# Substitutions in a minibinder against ferrous iron transport protein A

The target was ferrous iron transport protein A from Bacillota: MTDLFSLTRLEPGYSARISGLNACGEMRRRLQDIGFIPGTAVTCLQRSPLGDPTAYRIRGTVIALRREDAKNILLAKEASHEK

The starting design was a 66-residue minibinder: SLLFFIQIIYSEKDVSPEGIQEGIDFLKEVVRNNGGITEYRVEVELDLFIRQGKPLFLLTLRFYPP

Co-folded model of the target and the binder:
């Protein structure tokens, strides 16, 4: 079963696991170095009042991403929300 | 005695003094709301990378005790 949720659909306070990346080139390499690799958990912390960027916690680090970048980070549909 | 750091990746279209300051202000608010710290020093670093003709910017904020 293919998981098609992007990171942009993860709401503040919720967590999910990374399933893959739809990015290429240097952006893909940078995202992988940060920890956006399959199986890694990510938590959405807070959106900017202007709607962009959004802060996420991954591997103990906080990374803010704009929607255009976050849309290329794919999540597994496994439920790890409600906290 | 680094408390933690936080980063944001910019593309060329978002590089402006206003966009960078907006990012700094947002990251400080995230730390206030999620880090449990109320007093800190912050150091700001902006790095430019040019790969294959595309500029990428990395804004790093490092938080320290006061």
């Amino acid at each position: 079963m293919t998981d098609l949720f992007s990171l942009t659909r993860l709401e503040p306070g919720y967590s999910a696991r990374i399933s893959g990346l739809n990015a290429c080139g240097e952006m893909r390499r940078r995202l992988q170095d940060i920890g956006f690799i399959p199986g890694t958990a990510v938590t959405c912390l807070q959106r900017s009042p202007l709607g962009d960027p959004t802060a996420y916690r991954i591997r103990g680090t906080v990374i803010a991403l704009r929607r255009e970048d976050a849309k290329n980070i794919l999540l597994a549909k496994e439920a790890s929300h409600e906290k | 005695s680094l408390l933690f750091f936080i980063q944001i990746i910019y593309s060329e279209k978002d590089v402006s003094p206003e966009g960078i300051q907006e990012g700094i202000d947002f990251l400080k608010e995230v730390v206030r709301n999620n880090g449990g710290i109320t007093e800190y020093r912050v150091e700001v670093e902006l790095d430019l990378f040019i790969r294959q003709g595309k500029p990428l910017f990395l804004l790093t904020l490092r938080f320290y005790p006061p």

The site centred on a target strand running from T61 to L65, which paired with the binder's first strand. On one side, the binder's helix lay across target L45, Q46, P53 and A55. On the other, its second strand approached the target helix bearing E26 and M27.

All structures and binding effects described here were predicted by computation, and none was measured. Each variant was compared with the template, meaning the best design up to that point.

## Variant 1: G35→E

Binder G35, in the helix, had no consistent contact with the target. Glutamate was predicted to boost binding. It formed a salt bridge with target R57, while binder F4 gained packing on target V62 and binder N34 a hydrogen bond to target Q46. The new charge pair probably helped anchor the helix, and this variant became the template.

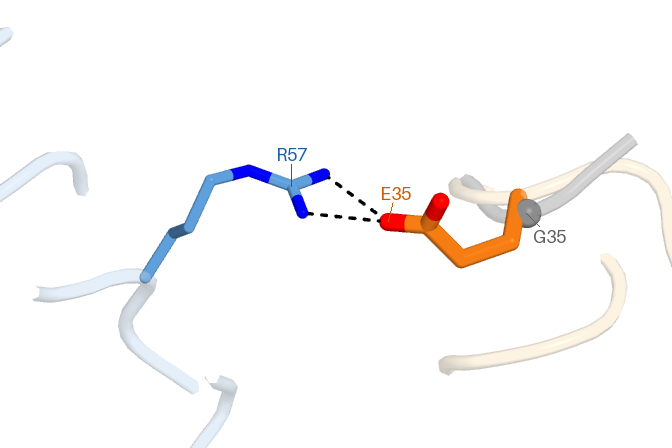
G35→E beside target R57, with the old residue in gray, the new one in orange and target residues in blue. Only one of the repeated predictions is pictured each time, with dashes for its possible hydrogen bonds; the description keeps to bonds found in a majority of the models.

## Variant 2: F4→R

In the binder's first strand, F4 rested against target V62. Computed binding hardly moved with arginine, so F4 stayed. The arginine hydrogen-bonded to the backbone of target G60 but sat near the positive R57, and repulsion and lost packing may have cancelled the bond's benefit.

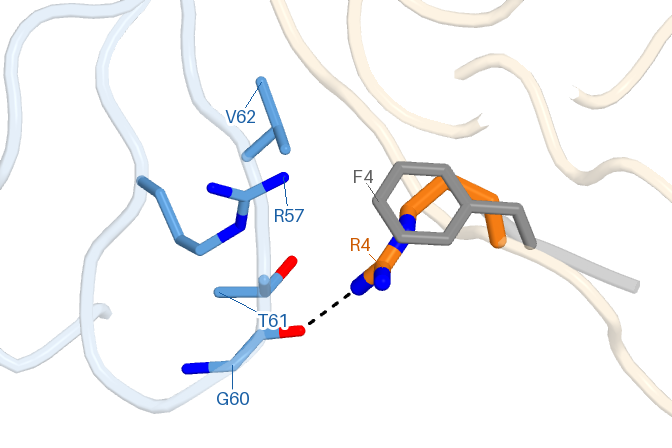
F4→R with target R57, G60, T61 and V62.

## Variant 3: Y10→V

Further along that strand, binder Y10 leaned on target R66. The valine variant scored below the template and was set aside. Valine made no lasting contact, probably because it was too short to reach the arginine.

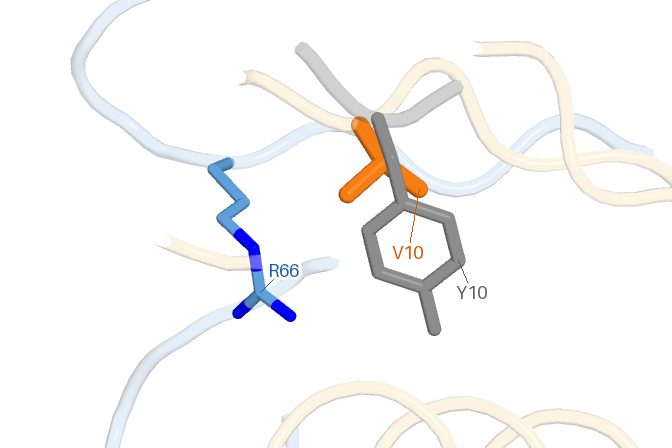
Y10→V near target R66.

## Variant 4: R51→W

Binder R51, in the second strand, lay against target E26, close to the like-charged R29. Tryptophan was predicted to diminish binding and was not kept. The variant could not be placed reliably on the target, so its contacts were unknown, though the large ring may have been hard to accommodate.

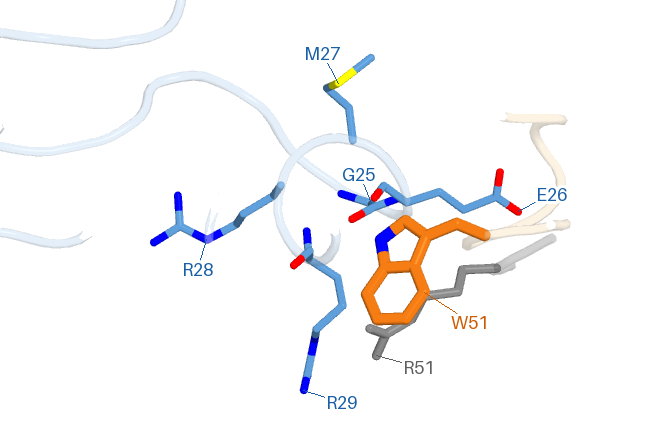
R51→W laid onto the template's pose, with target G25 through R29.

## Variant 5: N33→Y

From the binder's helix, N33 hydrogen-bonded to target Q46. Tyrosine scored about level with the template, which kept N33. The ring only grazed Q46, suggesting that the original hydrogen bond contributed little.

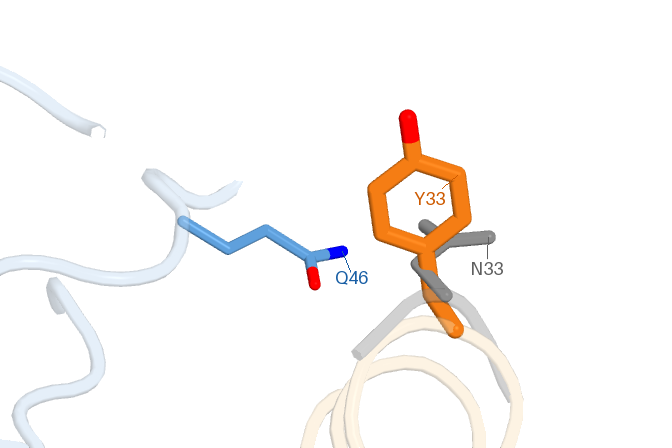
N33→Y beside target Q46.

## Variant 6: F26→T

Binder F26 reached from the helix into a patch formed by target Q46, R47, S48, P53, T54, A55 and A64. With threonine, computed binding went down sharply, and F26 was retained. No dependable binding arrangement emerged. A small polar side chain presumably could not replace the ring's broad packing.

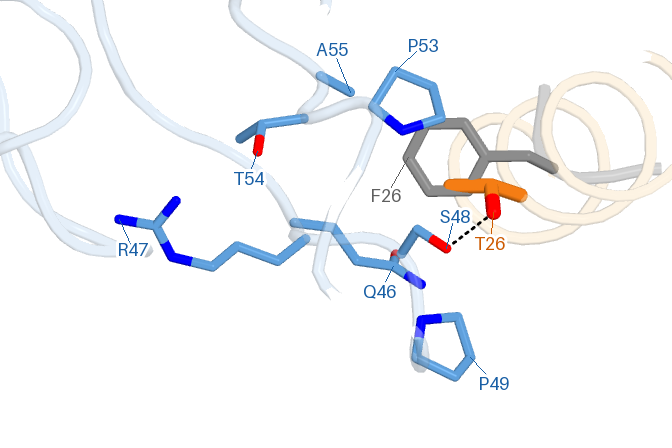
F26→T with target Q46 through P49 and P53 through A55.

## Variant 7: V30→D

One helical turn along, binder V30 sat against target Q46 and A55. The aspartate variant scored far below the template and was dropped. Its position on the target was uncertain, but burying a charge where valine had packed would likely cost favorable interactions with water.

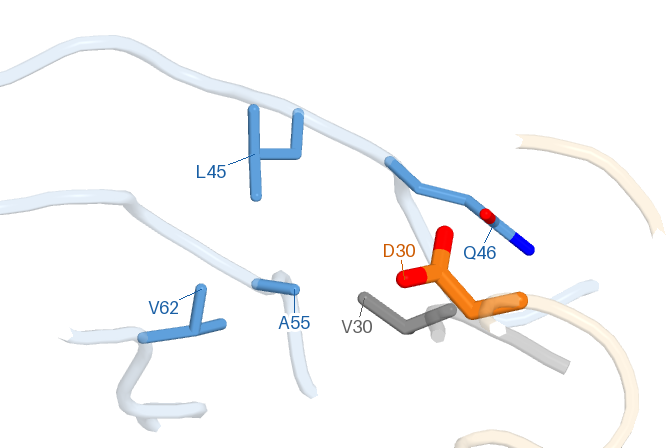
V30→D laid onto the template's pose, with target L45, Q46, A55 and V62.

## Variant 8: R51→D

The template still carried R51 in its second strand, touching target E26 near R29. Computed binding went up with aspartate, which was carried forward. D51 packed against target E26 and M27 and hydrogen-bonded to their backbone, although binder L56 lost its packing on both. A short acidic side chain can accept bonds from backbone amides near the start of a helix. It probably fitted here better than arginine or tryptophan, and it also removed a positive charge near target R29.

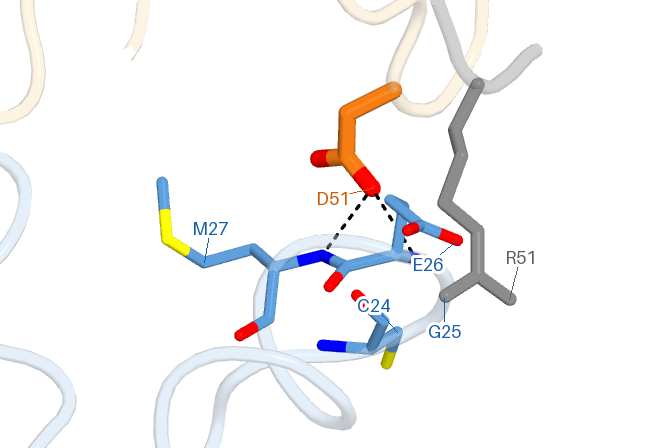
R51→D with target C24 through M27, the previous binder laid onto the new pose.

## Variant 9: Y10→R

In this template, Y10 of the first strand only brushed target R66. Arginine left predicted binding essentially unchanged and was not adopted. It too skimmed R66, while binder D14 lost its packing on that residue. Taken with the valine result, this hinted that length mattered more than an aromatic ring, although the templates differed.

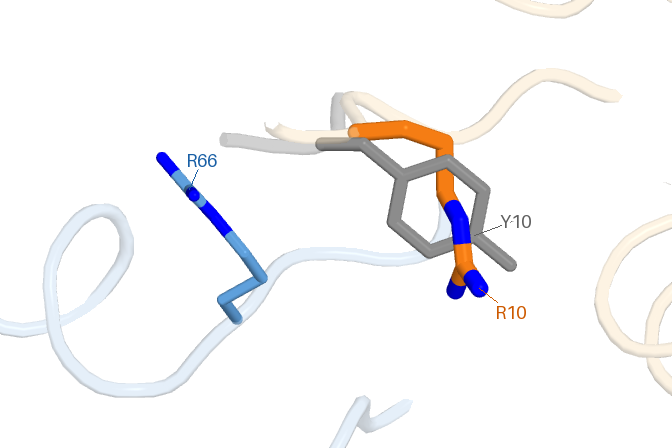
Y10→R near target R66.

## Variant 10: I6→A

Binder I6, in the first strand, packed against target V62. Alanine was predicted to boost binding greatly and entered the template. It still touched V62, and new packing appeared between binder F4 and target G60, binder I9 and target L65, and binder V30 and target V62. Binder I8 lost its contact with target P53. The smaller side chain likely let both strand and helix settle closer, an example of how removing bulk can improve a neighbor's fit.

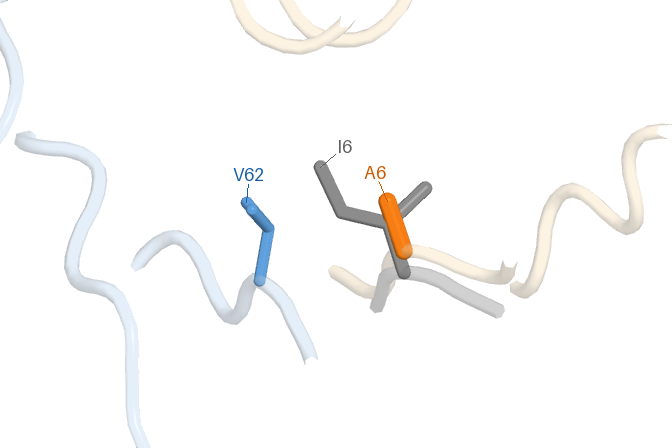
I6→A against target V62.

## Variant 11: I8→L

On the same strand, binder I8 contacted target A64. Leucine made no appreciable difference to computed binding, and I8 remained. It met A64 as well, so either branching pattern apparently served.

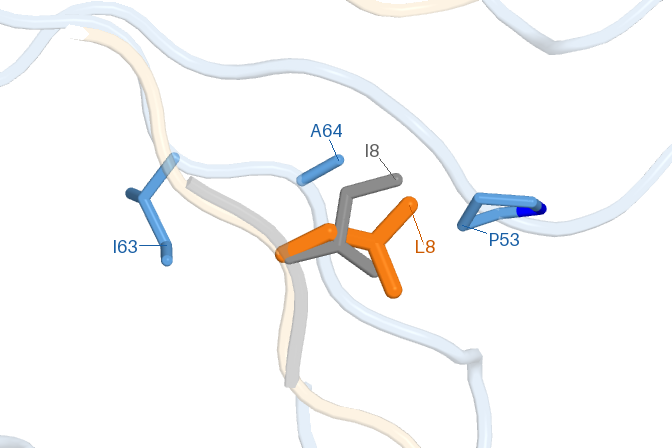
I8→L with target P53, I63 and A64.

## Variant 12: F49→E

Binder F49, in the second strand, covered target E26, M27 and R30. The glutamate variant scored on a par with the template and was not taken further. E49 formed a salt bridge with target R30 but lay near the negative E26. Elsewhere, binder I9 and L56 gained packing on target I63 and E26 respectively, binder S11 hydrogen-bonded to target D69, and binder D14 lost its salt bridge to target R66. These gains and losses seemed to balance.

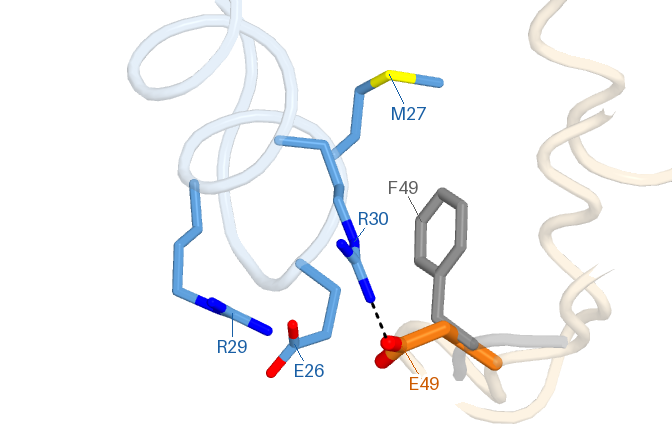
F49→E with target E26, M27, R29 and R30.

## Variant 13: D51→F

Binder D51 touched target M27 and bonded to the backbone of E26 and M27. Phenylalanine sent computed binding steeply down, so the aspartate stayed. The ring rested on E26 without those hydrogen bonds, and binder F49 lost contact with M27. As with tryptophan, a bulky aromatic group appeared poorly suited to this spot.

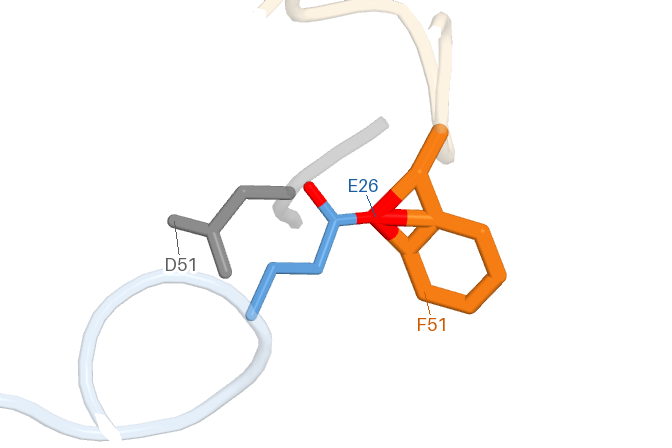
D51→F beside target E26, the previous binder laid onto the new pose.

## Variant 14: L56→K

In the binder's third strand, L56 made only glancing contact with target M27. The lysine variant scored above the template and replaced it. K56 packed along M27 and formed salt bridges with target E68 and D69, and binder I8 regained target P53. Binder D51 lost its hydrogen bonds to the target backbone and now lay near the like-charged D69. Lysine's hydrocarbon stem and charged tip probably matched this mixed surface well enough to outweigh those costs.

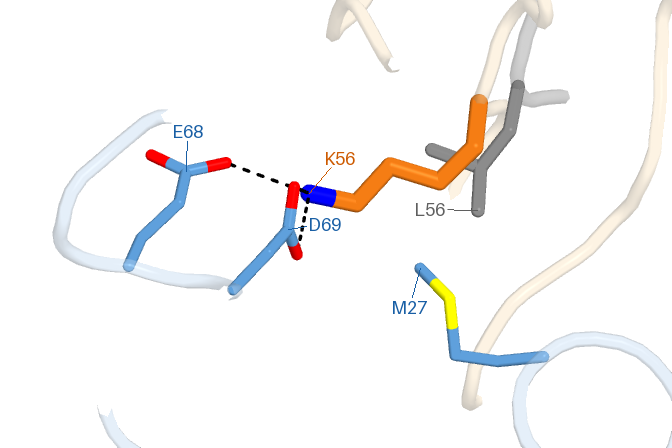
L56→K with target M27, E68 and D69.

## Variant 15: I50→T

Binder I50, in the second strand, scarcely reached target E26. Predicted binding held steady with threonine, and the template was left alone. A hydrogen bond formed from the backbone of T50 to E26, but it may merely have replaced one to water.

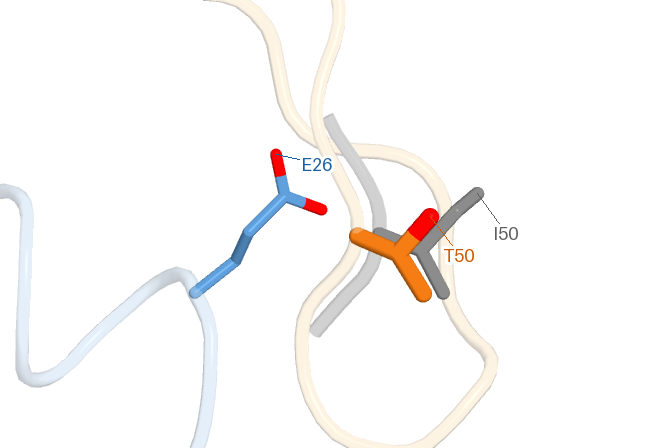
I50→T near target E26.

## Variant 16: F5→Y

Binder F5 lay on target T61 in the strand pairing. Tyrosine scored much the same and was not kept. Its ring also lay on T61, and the added hydroxyl apparently found no useful partner.

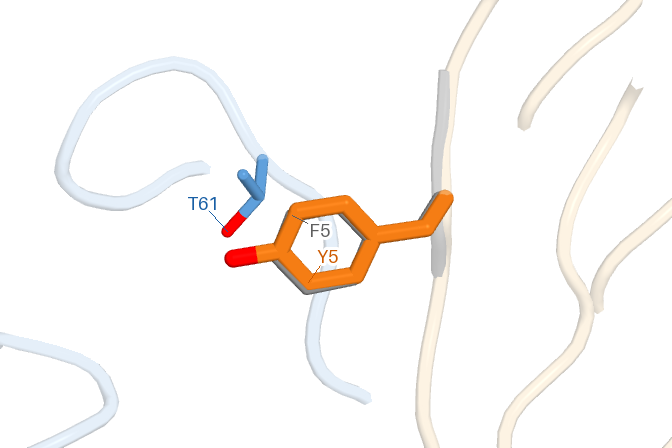
F5→Y against target T61.

## Variant 17: N34→E

In the helix, binder N34 touched target L45, hydrogen-bonded to Q46 and used its backbone to bond with R57. Glutamate brought no clear change in computed binding, so N34 remained. E34 preserved the L45 contact and the backbone bond, exchanging the Q46 bond for a salt bridge with R57. This may have been an even trade, particularly as binder E35 already paired with that arginine.

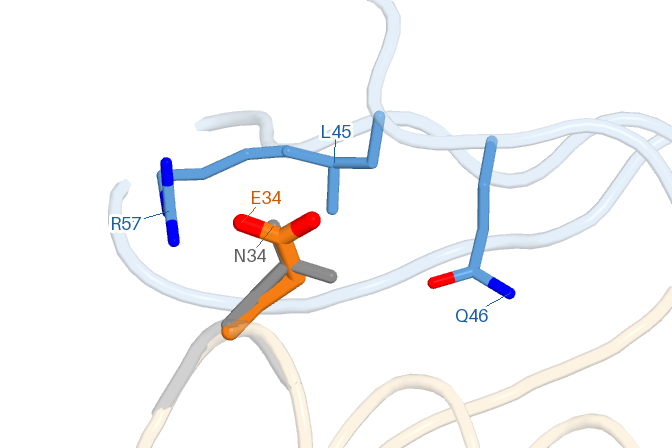
N34→E with target L45, Q46 and R57.

## Variant 18: I9→M

Binder I9, in the first strand, nestled against target M27 and L65 and paired its backbone with A64. The methionine variant scored alongside the template, which kept I9. All those interactions persisted, suggesting room for either hydrophobic shape. Binder D51 was no longer close to target D69, with no evident benefit.

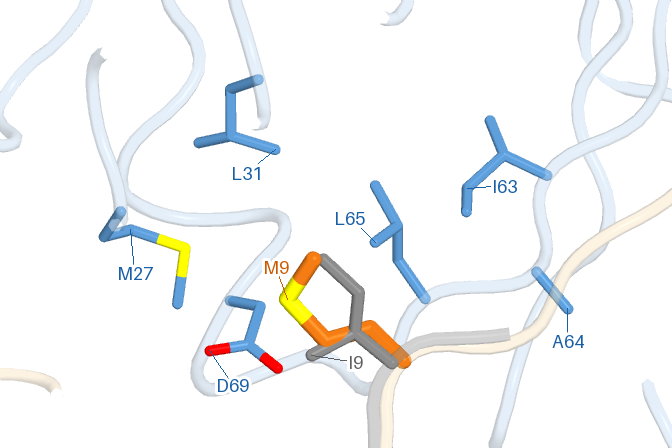
I9→M with target M27, L31, I63 through L65, and D69.

## The best design

The best design was variant 14, which combined I6→A + G35→E + R51→D + L56→K. It scored far above the starting design, and its interface was modelled with confidence.

Its sequence was: SLLFFAQIIYSEKDVSPEGIQEGIDFLKEVVRNNEGITEYRVEVELDLFIDQGKPKFLLTLRFYPP

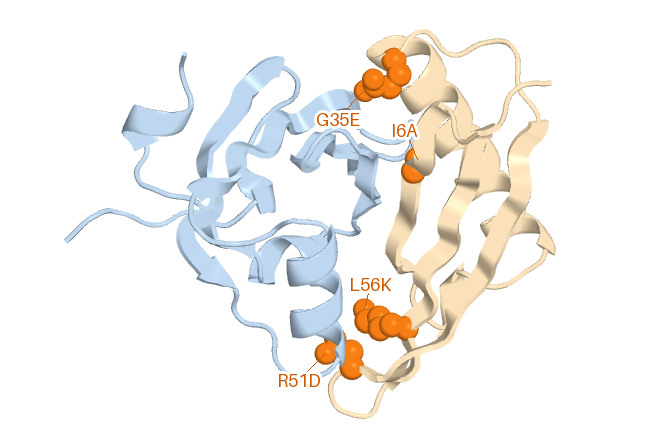
The whole complex, with the target in pale blue, the binder in pale orange and side chains that differ from the start as orange spheres.

## What this target wants from a binder

The predictions favored a binder strand paired closely with the target's, through backbone bonds from binder Q7 and I9. A small side chain at binder position 6, facing target V62, was strongly preferred over isoleucine, while positions 5, 8 and 9 accepted conservative substitutions. On the binder's helix, aromatic F26 and nonpolar V30 appeared to carry the packing around target Q46 and A55.

Around this core, the predictions favored an acid at binder position 35 for target R57, and lysine at 56 for target M27, E68 and D69. The short aspartate did best at binder position 51, beside target E26 and M27. Additional salt bridges from positions 34 and 49 displaced other contacts and gave no net gain.

The choices to avoid, by these predictions, were a small polar residue at binder position 26, a negative charge at 30, a large aromatic ring at 51 and a short side chain such as valine at 10.